The target is an HPr-rel-A system PqqD family protein from Candidatus Accumulibacter.

Target sequence: MTRLLYRQLGDGAVVFDTANWHTHILTPAAAVIFEVFAEAGNGDAIAESRALELLREELDVDPGSPEMQQVLRSLQEMGMLAG

Starting minibinder sequence: MTPEEVDRSLLRILLGVIDLAEREGLSIKEILAELVRRFRANGFEVEAVVGEDTITVYAKPAPN

Co-folded model of the target and the binder:
């Protein structure tokens, strides 16, 4: 069973953490990024270097922008990024 | 409640809110309110923490 279960709702998402039963409601931007990372890691954490690679290659997004850095921190706090 | 019963109850509440949200087209705020309401109705303490990109809902069995 994957640790994070998620469902798209409206233009955002709801993520359920089966390890601690926390529920995260994501903004649309965070939800898009979360989904890409979750697919790459099969619901497990991915390395930060892998996450940056996915942002550039799959999403065509600048990972250095302040907005993206904040999203990455939020996902790291959820346990989506290793390390 | 056993840890397994807690887990099952939380999952059932979550899935019910998701199903409702999909059928009714609930906004994010409505989803949050319904989730909090259902967790509390089932004997859980609830805390919501608002971040810039997320809202995290913590639910745990209420102490007596």
């Amino acid at each position: 069973m994957t640790r994070l279960l998620y469902r798209q709702l409206g233009d955002g998402a709801v993520v359920f953490d089966t390890a601690n039963w926390h529920t995260h409601i994501l903004t649309p931007a965070a939800a898009v990024i979360f989904e890409v990372f979750a697919e790459a890691g099969n619901g497990d954490a991915i390395a930060e270097s892998r996450a940056l690679e996915l942002l550039r290659e799959e999403l065509d997004v600048d990972p250095g922008s302040p907005e993206m850095q904040q999203v990455l921190r939020s996902l790291q706090e959820m346990g989506m990024l290793a390390g | 409640m056993t840890p397994e019963e807690v887990d099952r109850s939380l999952l059932r509440i979550l899935l019910g809110v998701i199903d409702l949200a999909e059928r009714e087209g609930l906004s994010i705020k409505e989803i949050l309110a319904e989730l909090v309401r259902r967790f509390r109705a089932n004997g859980f303490e609830v805390e919501a923490v608002v971040g810039e990109d997320t809202i995290t809902v913590y639910a745990k069995p209420a102490p007596n």

Every structure and every effect on binding described here is a computational prediction, not a measurement.

Would you expect I55->E + V57->W to help this binder engage the target? No, it should hinder engagement. In the starting design, our first reference, these residues of the binder's second strand form backbone hydrogen bonds with target I25 and T23. The mutant cannot be placed reliably on the target, perhaps because a charge and a bulky ring disturb that strand pairing.

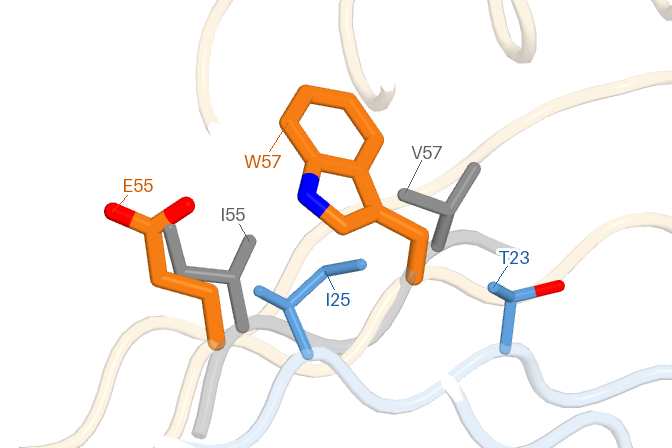
I55->E + V57->W beside target T23 and I25, with old side chains in gray, new ones in orange and target residues in blue. In every panel, a dashed line is a polar contact in that particular model; the text follows the consensus of the predictions, so the two can differ.

Relative to the reference, would L14->I + L32->A be expected to raise or lower binding? Raise it, most likely, and by a lot. In the binder's first helix, I14 keeps the contact with target F16 and adds T23. In the second helix, A32 nearly lets go of target I25, which binder I31 and L35 now meet. The smaller side chain may let the helices settle closer, though either mutation could be responsible. This mutant becomes the reference.

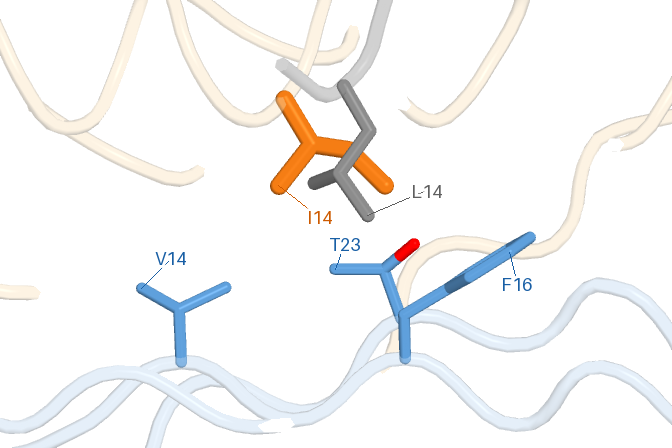
L14->I beside target V14, F16 and T23.

How does I31->Y + P61->M bind compared with the new reference? It is predicted to bind far more weakly. Binder I31 rests against target I25, and binder P61, on the second strand, against target W21. With both replaced, no dependable complex emerges. Tyrosine may be too large for its spot, but its effect cannot be separated from the methionine's.

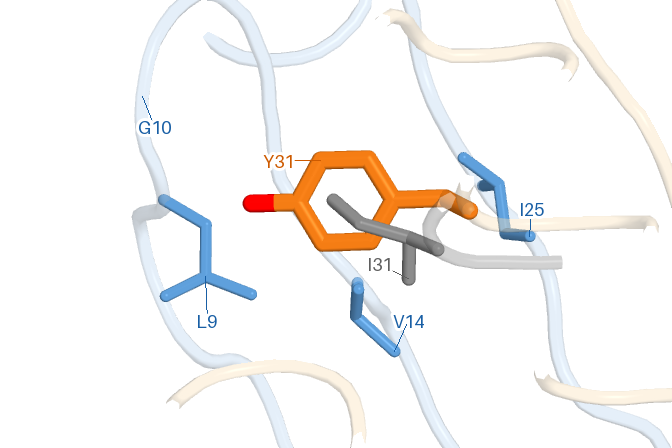
I31->Y with target L9, G10, V14 and I25.

Should L35->P + D53->K help the binder engage? No, it is expected to hinder engagement severely. In the reference, L35 touches target I25, while loop residue D53 pairs its backbone with target T27, touches V71 and hydrogen-bonds to S74. The mutant has no convincing bound arrangement. Proline inside a helix is a plausible cause, and the reversed charge may contribute.

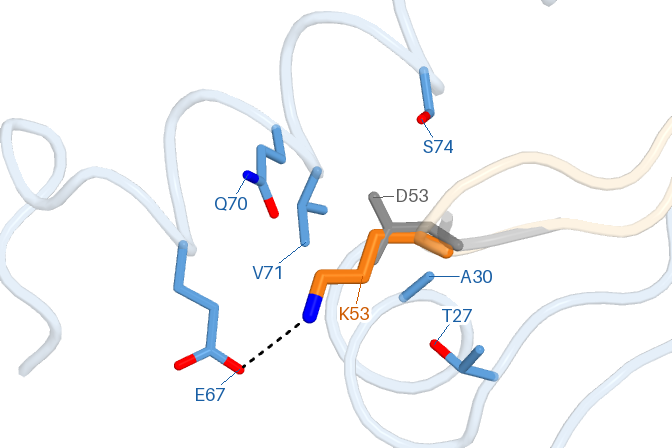
D53->K among target T27, E67, Q70, V71 and S74.

Would I28->V + T56->I be expected to raise or lower binding? Lower it sharply, most likely. Binder position 28, in the second helix, still touches target I25 and T27. On the strand, I56 stays against target H22 and H24 but lacks the hydroxyl with which threonine bonds to H24. That loss may matter, as may the shorter valine, and rearranged hydrogen bonds around the binder's loop apparently do not compensate.

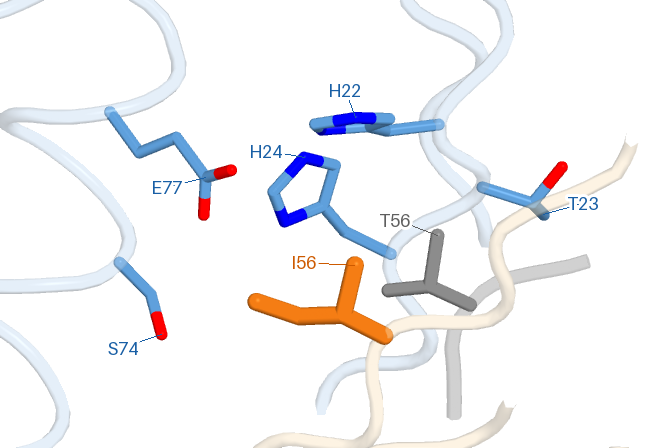
T56->I near target H22, T23, H24, S74 and E77.

How tightly does I31->M + L35->E bind? Much more weakly than the reference, the prediction says. Both original side chains reach from the second helix to target I25, and the mutant finds no reliable placement. Burying a carboxylate is costly, so glutamate beside this nonpolar residue is the likelier culprit.

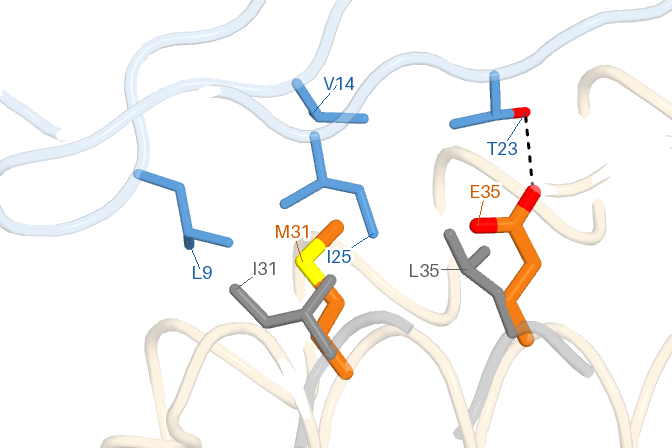
I31->M + L35->E facing target L9, V14, T23 and I25.

Would you expect I18->L + I55->Y to improve engagement? No, it should hinder it greatly. In the first helix, L18 meets the same target residues as isoleucine, R7, L9 and V14. Binder Y55 keeps its backbone bond to target I25 and now leans on it too. Elsewhere, binder D53 loses its bond to target S74 and binder T56 leaves target H22, but other contacts form, so the contacts do not readily explain the drop.

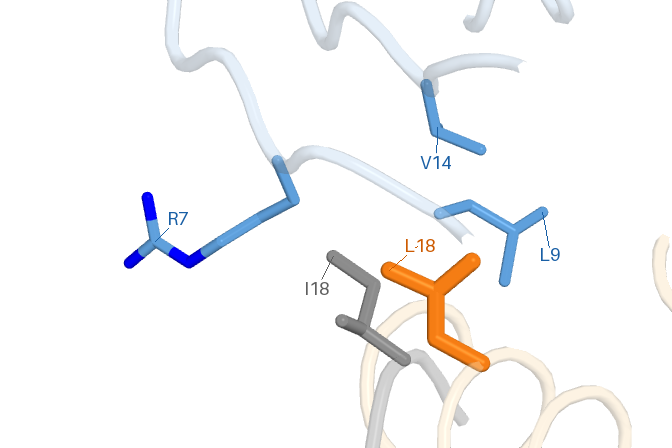
I18->L beside target R7, L9 and V14.

Is D53->L + V57->W expected to raise binding or lower it? Lower it, and by a wide margin. The original residues hold the binder's loop and strand to the backbone of target T27 and T23, whereas the mutant's position on the target is uncertain. Both mutants carrying W57 behave this way, which suggests, without isolating it, that the ring does not fit.

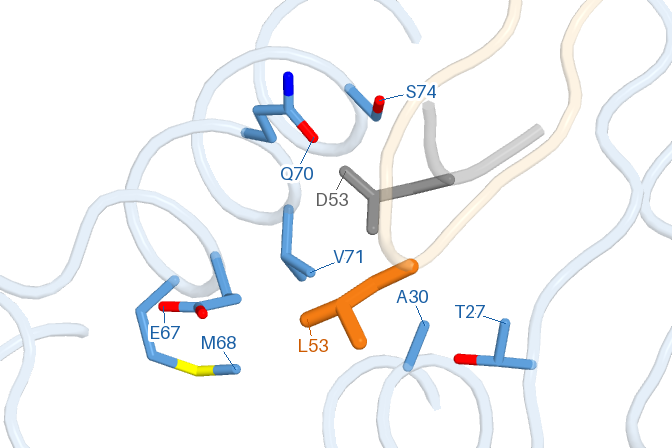
D53->L among target T27, A30, M68, V71 and S74.

How does L10->F + D53->Y compare with the reference? It is predicted to bind about equally well. In the first helix, F10 keeps target W21 but trades F16 for T18. Binder Y53 gives up the bond to target S74, retains T27 and V71, and spreads over A29, E67 and M68. Gains and losses may cancel, and aspartate seems dispensable at 53. The reference stays.

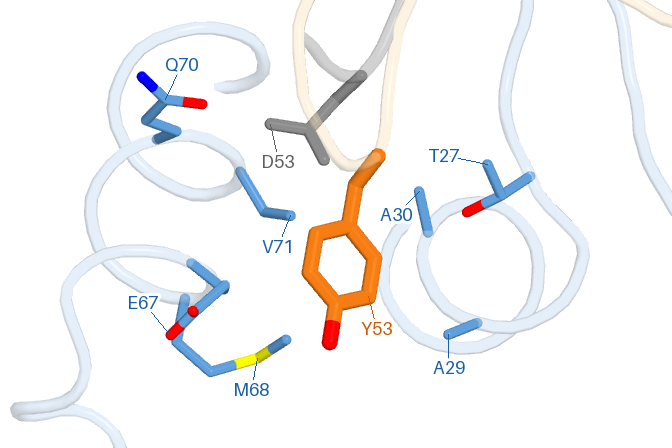
D53->Y with target T27, A29, E67, M68 and V71.

Would you expect I55->E + P61->K to help the binder engage? No, it should be a major hindrance. The reference has I55 paired with target I25 and P61 against target W21, but with both strand positions charged, no trustworthy complex forms. As with the earlier E55 mutant, one reading is that the paired strands need a nonpolar side chain here.

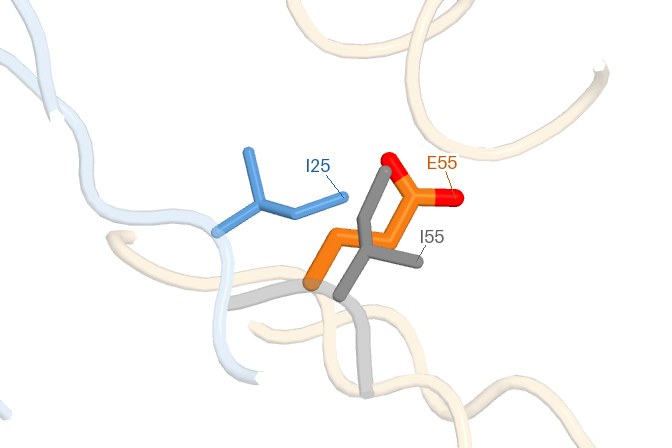
I55->E next to target I25.

Which way is V6->P + E22->F predicted to move binding? Down, most likely. Binder position 6 still touches target W21, and F22 lies against target Q8 and L9, which glutamate only grazes. The contacts alone do not explain the decline. Proline may strain the first helix, or position 22 may be better left polar.

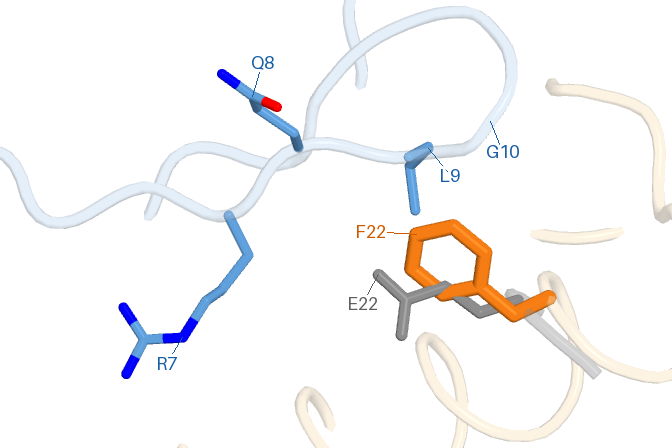
E22->F beside target R7, Q8, L9 and G10.

How does L11->F + L35->E bind relative to the reference? Far more weakly, by prediction. In the first helix, position 11 shifts from target L5 to F16 and T18. Binder E35 abandons target I25 for T23, to which it hydrogen-bonds. Both E35 mutants fare badly, suggesting that a polar bond is a poor exchange for leucine's nonpolar contact, although neither tests it alone.

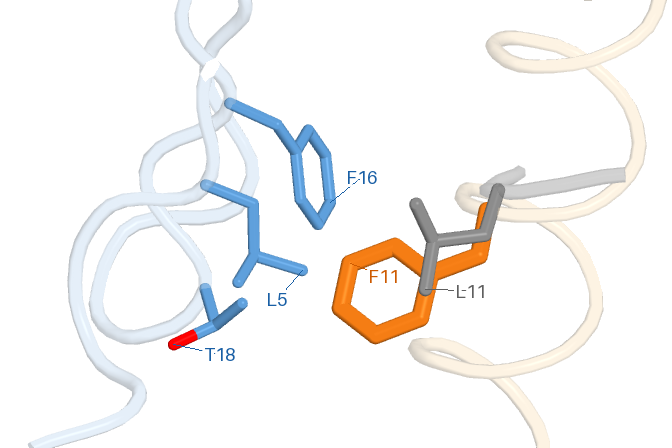
L11->F with target L5, F16 and T18.

Would you expect D7->E + I31->N to help? No, predicted engagement seems unaffected. In the first helix, E7 exchanges a hydrogen bond to target W21 for contact with F16 and T18. Binder N31 turns from target I25 to L9, and binder I28 and L35 also leave I25. New contacts of binder P3 with target W21 and binder I14 with target V14 may offset this. Neither mutation is kept.

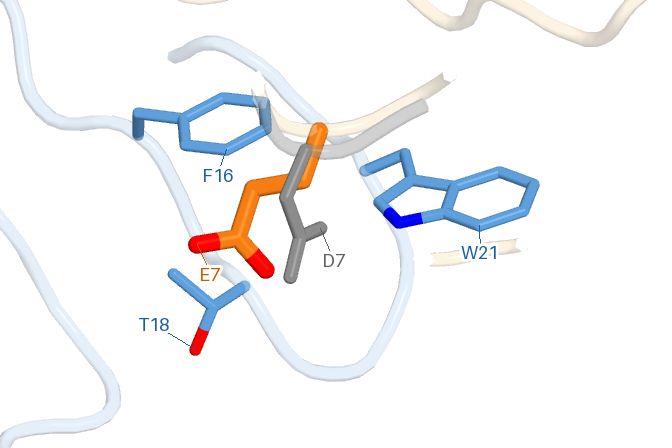
D7->E near target F16, T18 and W21.

Would I18->V + D53->N be expected to raise or lower binding? Raise it, most likely. Binder V18 keeps target R7 and V14 but loses L9, while binder N53 keeps target T27 and V71 but loses the bond to S74. These losses do not explain a gain. Perhaps the smaller residue fits better, or a neutral amide is cheaper to bury than a charge. Both mutations pass into the reference.

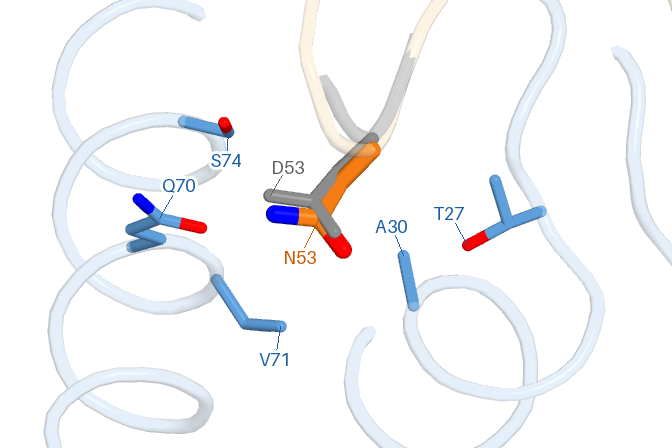
D53->N among target T27, A30, Q70, V71 and S74.

How does A21->L + E22->V bind compared with this reference? It is expected to bind much more weakly. At the end of the first helix, A21 and E22 only brush the target around L9. Leucine now presses on that residue, valine makes no lasting contact, and binder L15 and T56 lose target R7 and H22, respectively. Extra bulk at 21 may nudge the binder out of place.

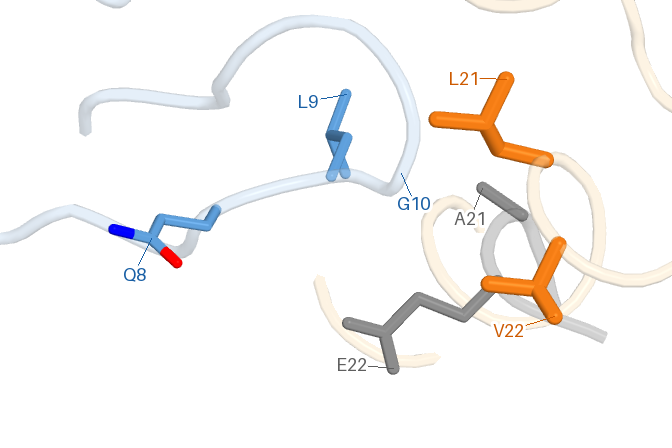
A21->L + E22->V beside target Q8, L9 and G10.

Should I28->M + T54->V help the binder engage? Yes, it is predicted to help. The longer, flexible M28 extends beyond target I25 to L26 and T27. On the strand, V54 adds target H24 to its contact with L26. Both changes plausibly improve the nonpolar fit along the target's strand, and binder L11 also gains target F16. This mutant is the new reference.

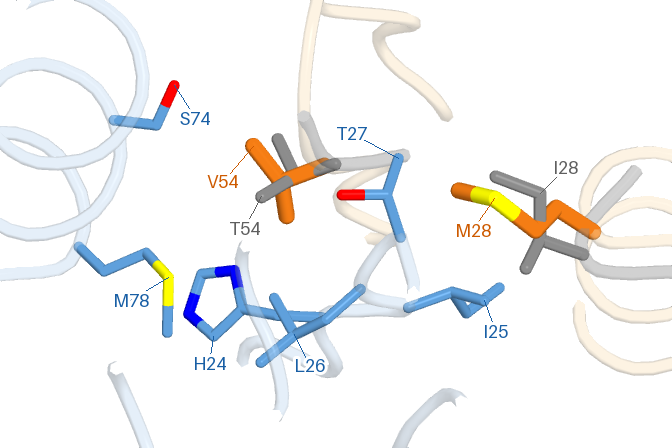
I28->M + T54->V along target H24, I25, L26 and T27.

Is L11->I + A21->I predicted to raise or lower binding? Lower it considerably, most likely. Binder I11 loses leucine's hold on target F16, while I21 touches target L9 just as alanine now does. Binder D7, I14 and L15 lose their links to target W21, T23 and R7, respectively. The first helix seems to sit less well, and again a larger residue at 21 accompanies the decline.

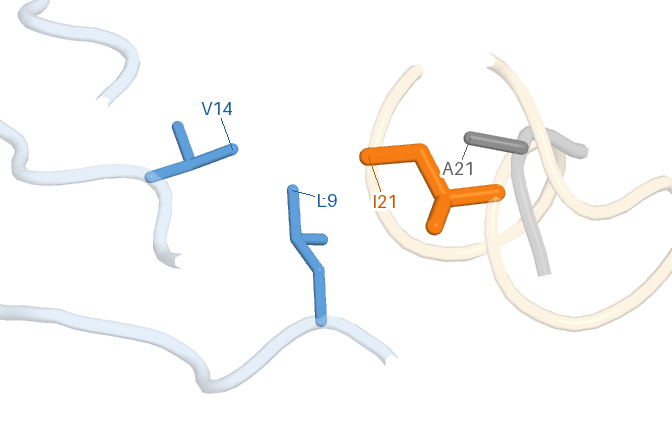
A21->I next to target L9 and V14.

How does V54->Y + Y58->P bind compared with the reference? It is predicted to bind more tightly. Binder Y54 leaves target H24 and L26 for S74, E77 and M78 on a target helix, and hydrogen-bonds to E77. Further along the strand, P58 preserves the contact with target H22. A ring tipped with a hydroxyl seems well suited to that partly polar helix surface, though proline may share the credit. Both mutations are kept.

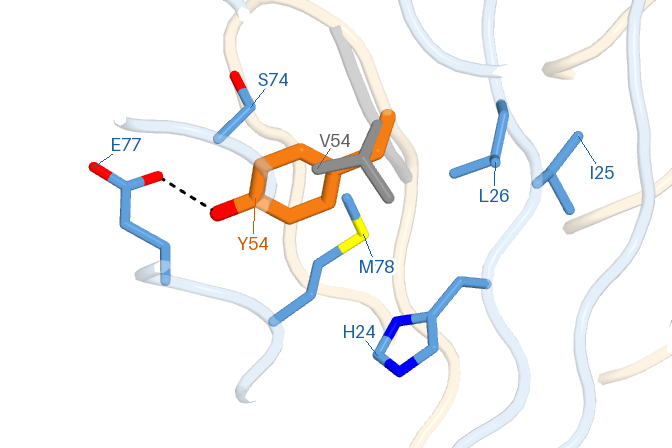
V54->Y with target H24, L26, S74, E77 and M78.

This mutant is the best of the series, and is predicted to bind far better than the start. It carries L14->I + I18->V + I28->M + L32->A + D53->N + T54->Y + Y58->P.

Final sequence: MTPEEVDRSLLRIILGVVDLAEREGLSMKEIAAELVRRFRANGFEVEAVVGENYITVPAKPAPN

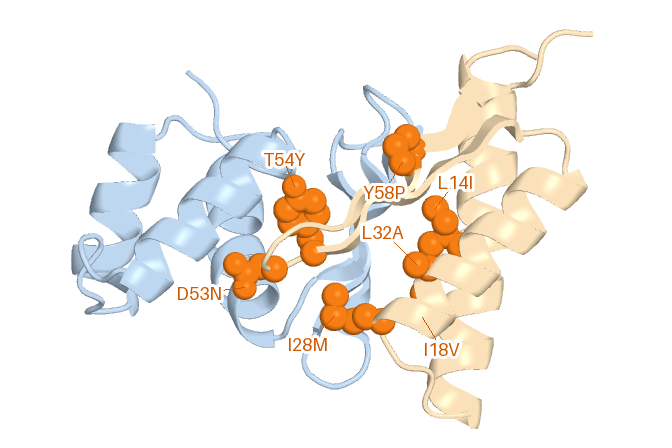
The final complex, with the target in pale blue, the binder in pale orange and side chains that differ from the start as orange spheres.

So what does this target want from a binder? The predictions favor strand pairing, with binder N53, I55, V57 and A59 bonded to the backbone of target T27, I25, T23 and W21. Along that stretch they favor a neutral amide at 53, tyrosine at 54 reaching target E77, moderate nonpolar side chains at 55 and 57, and threonine at 56 bonding to target H24.

They also favor mostly aliphatic helix faces. Binder L10, L11 and I14 cover target F16, binder V18 and a small A21 meet target V14 and L9, and binder M28, I31 and L35 surround target I25, with alanine at 32 perhaps making room. Positions 7, 10, 31 and 53 show some latitude.

Because the mutations come in pairs, each preference is an inference. With that caution, the predictions argue against glutamate at binder 35 or 55, large rings at 31, 55 or 57, extra bulk at 21, and proline within the helices.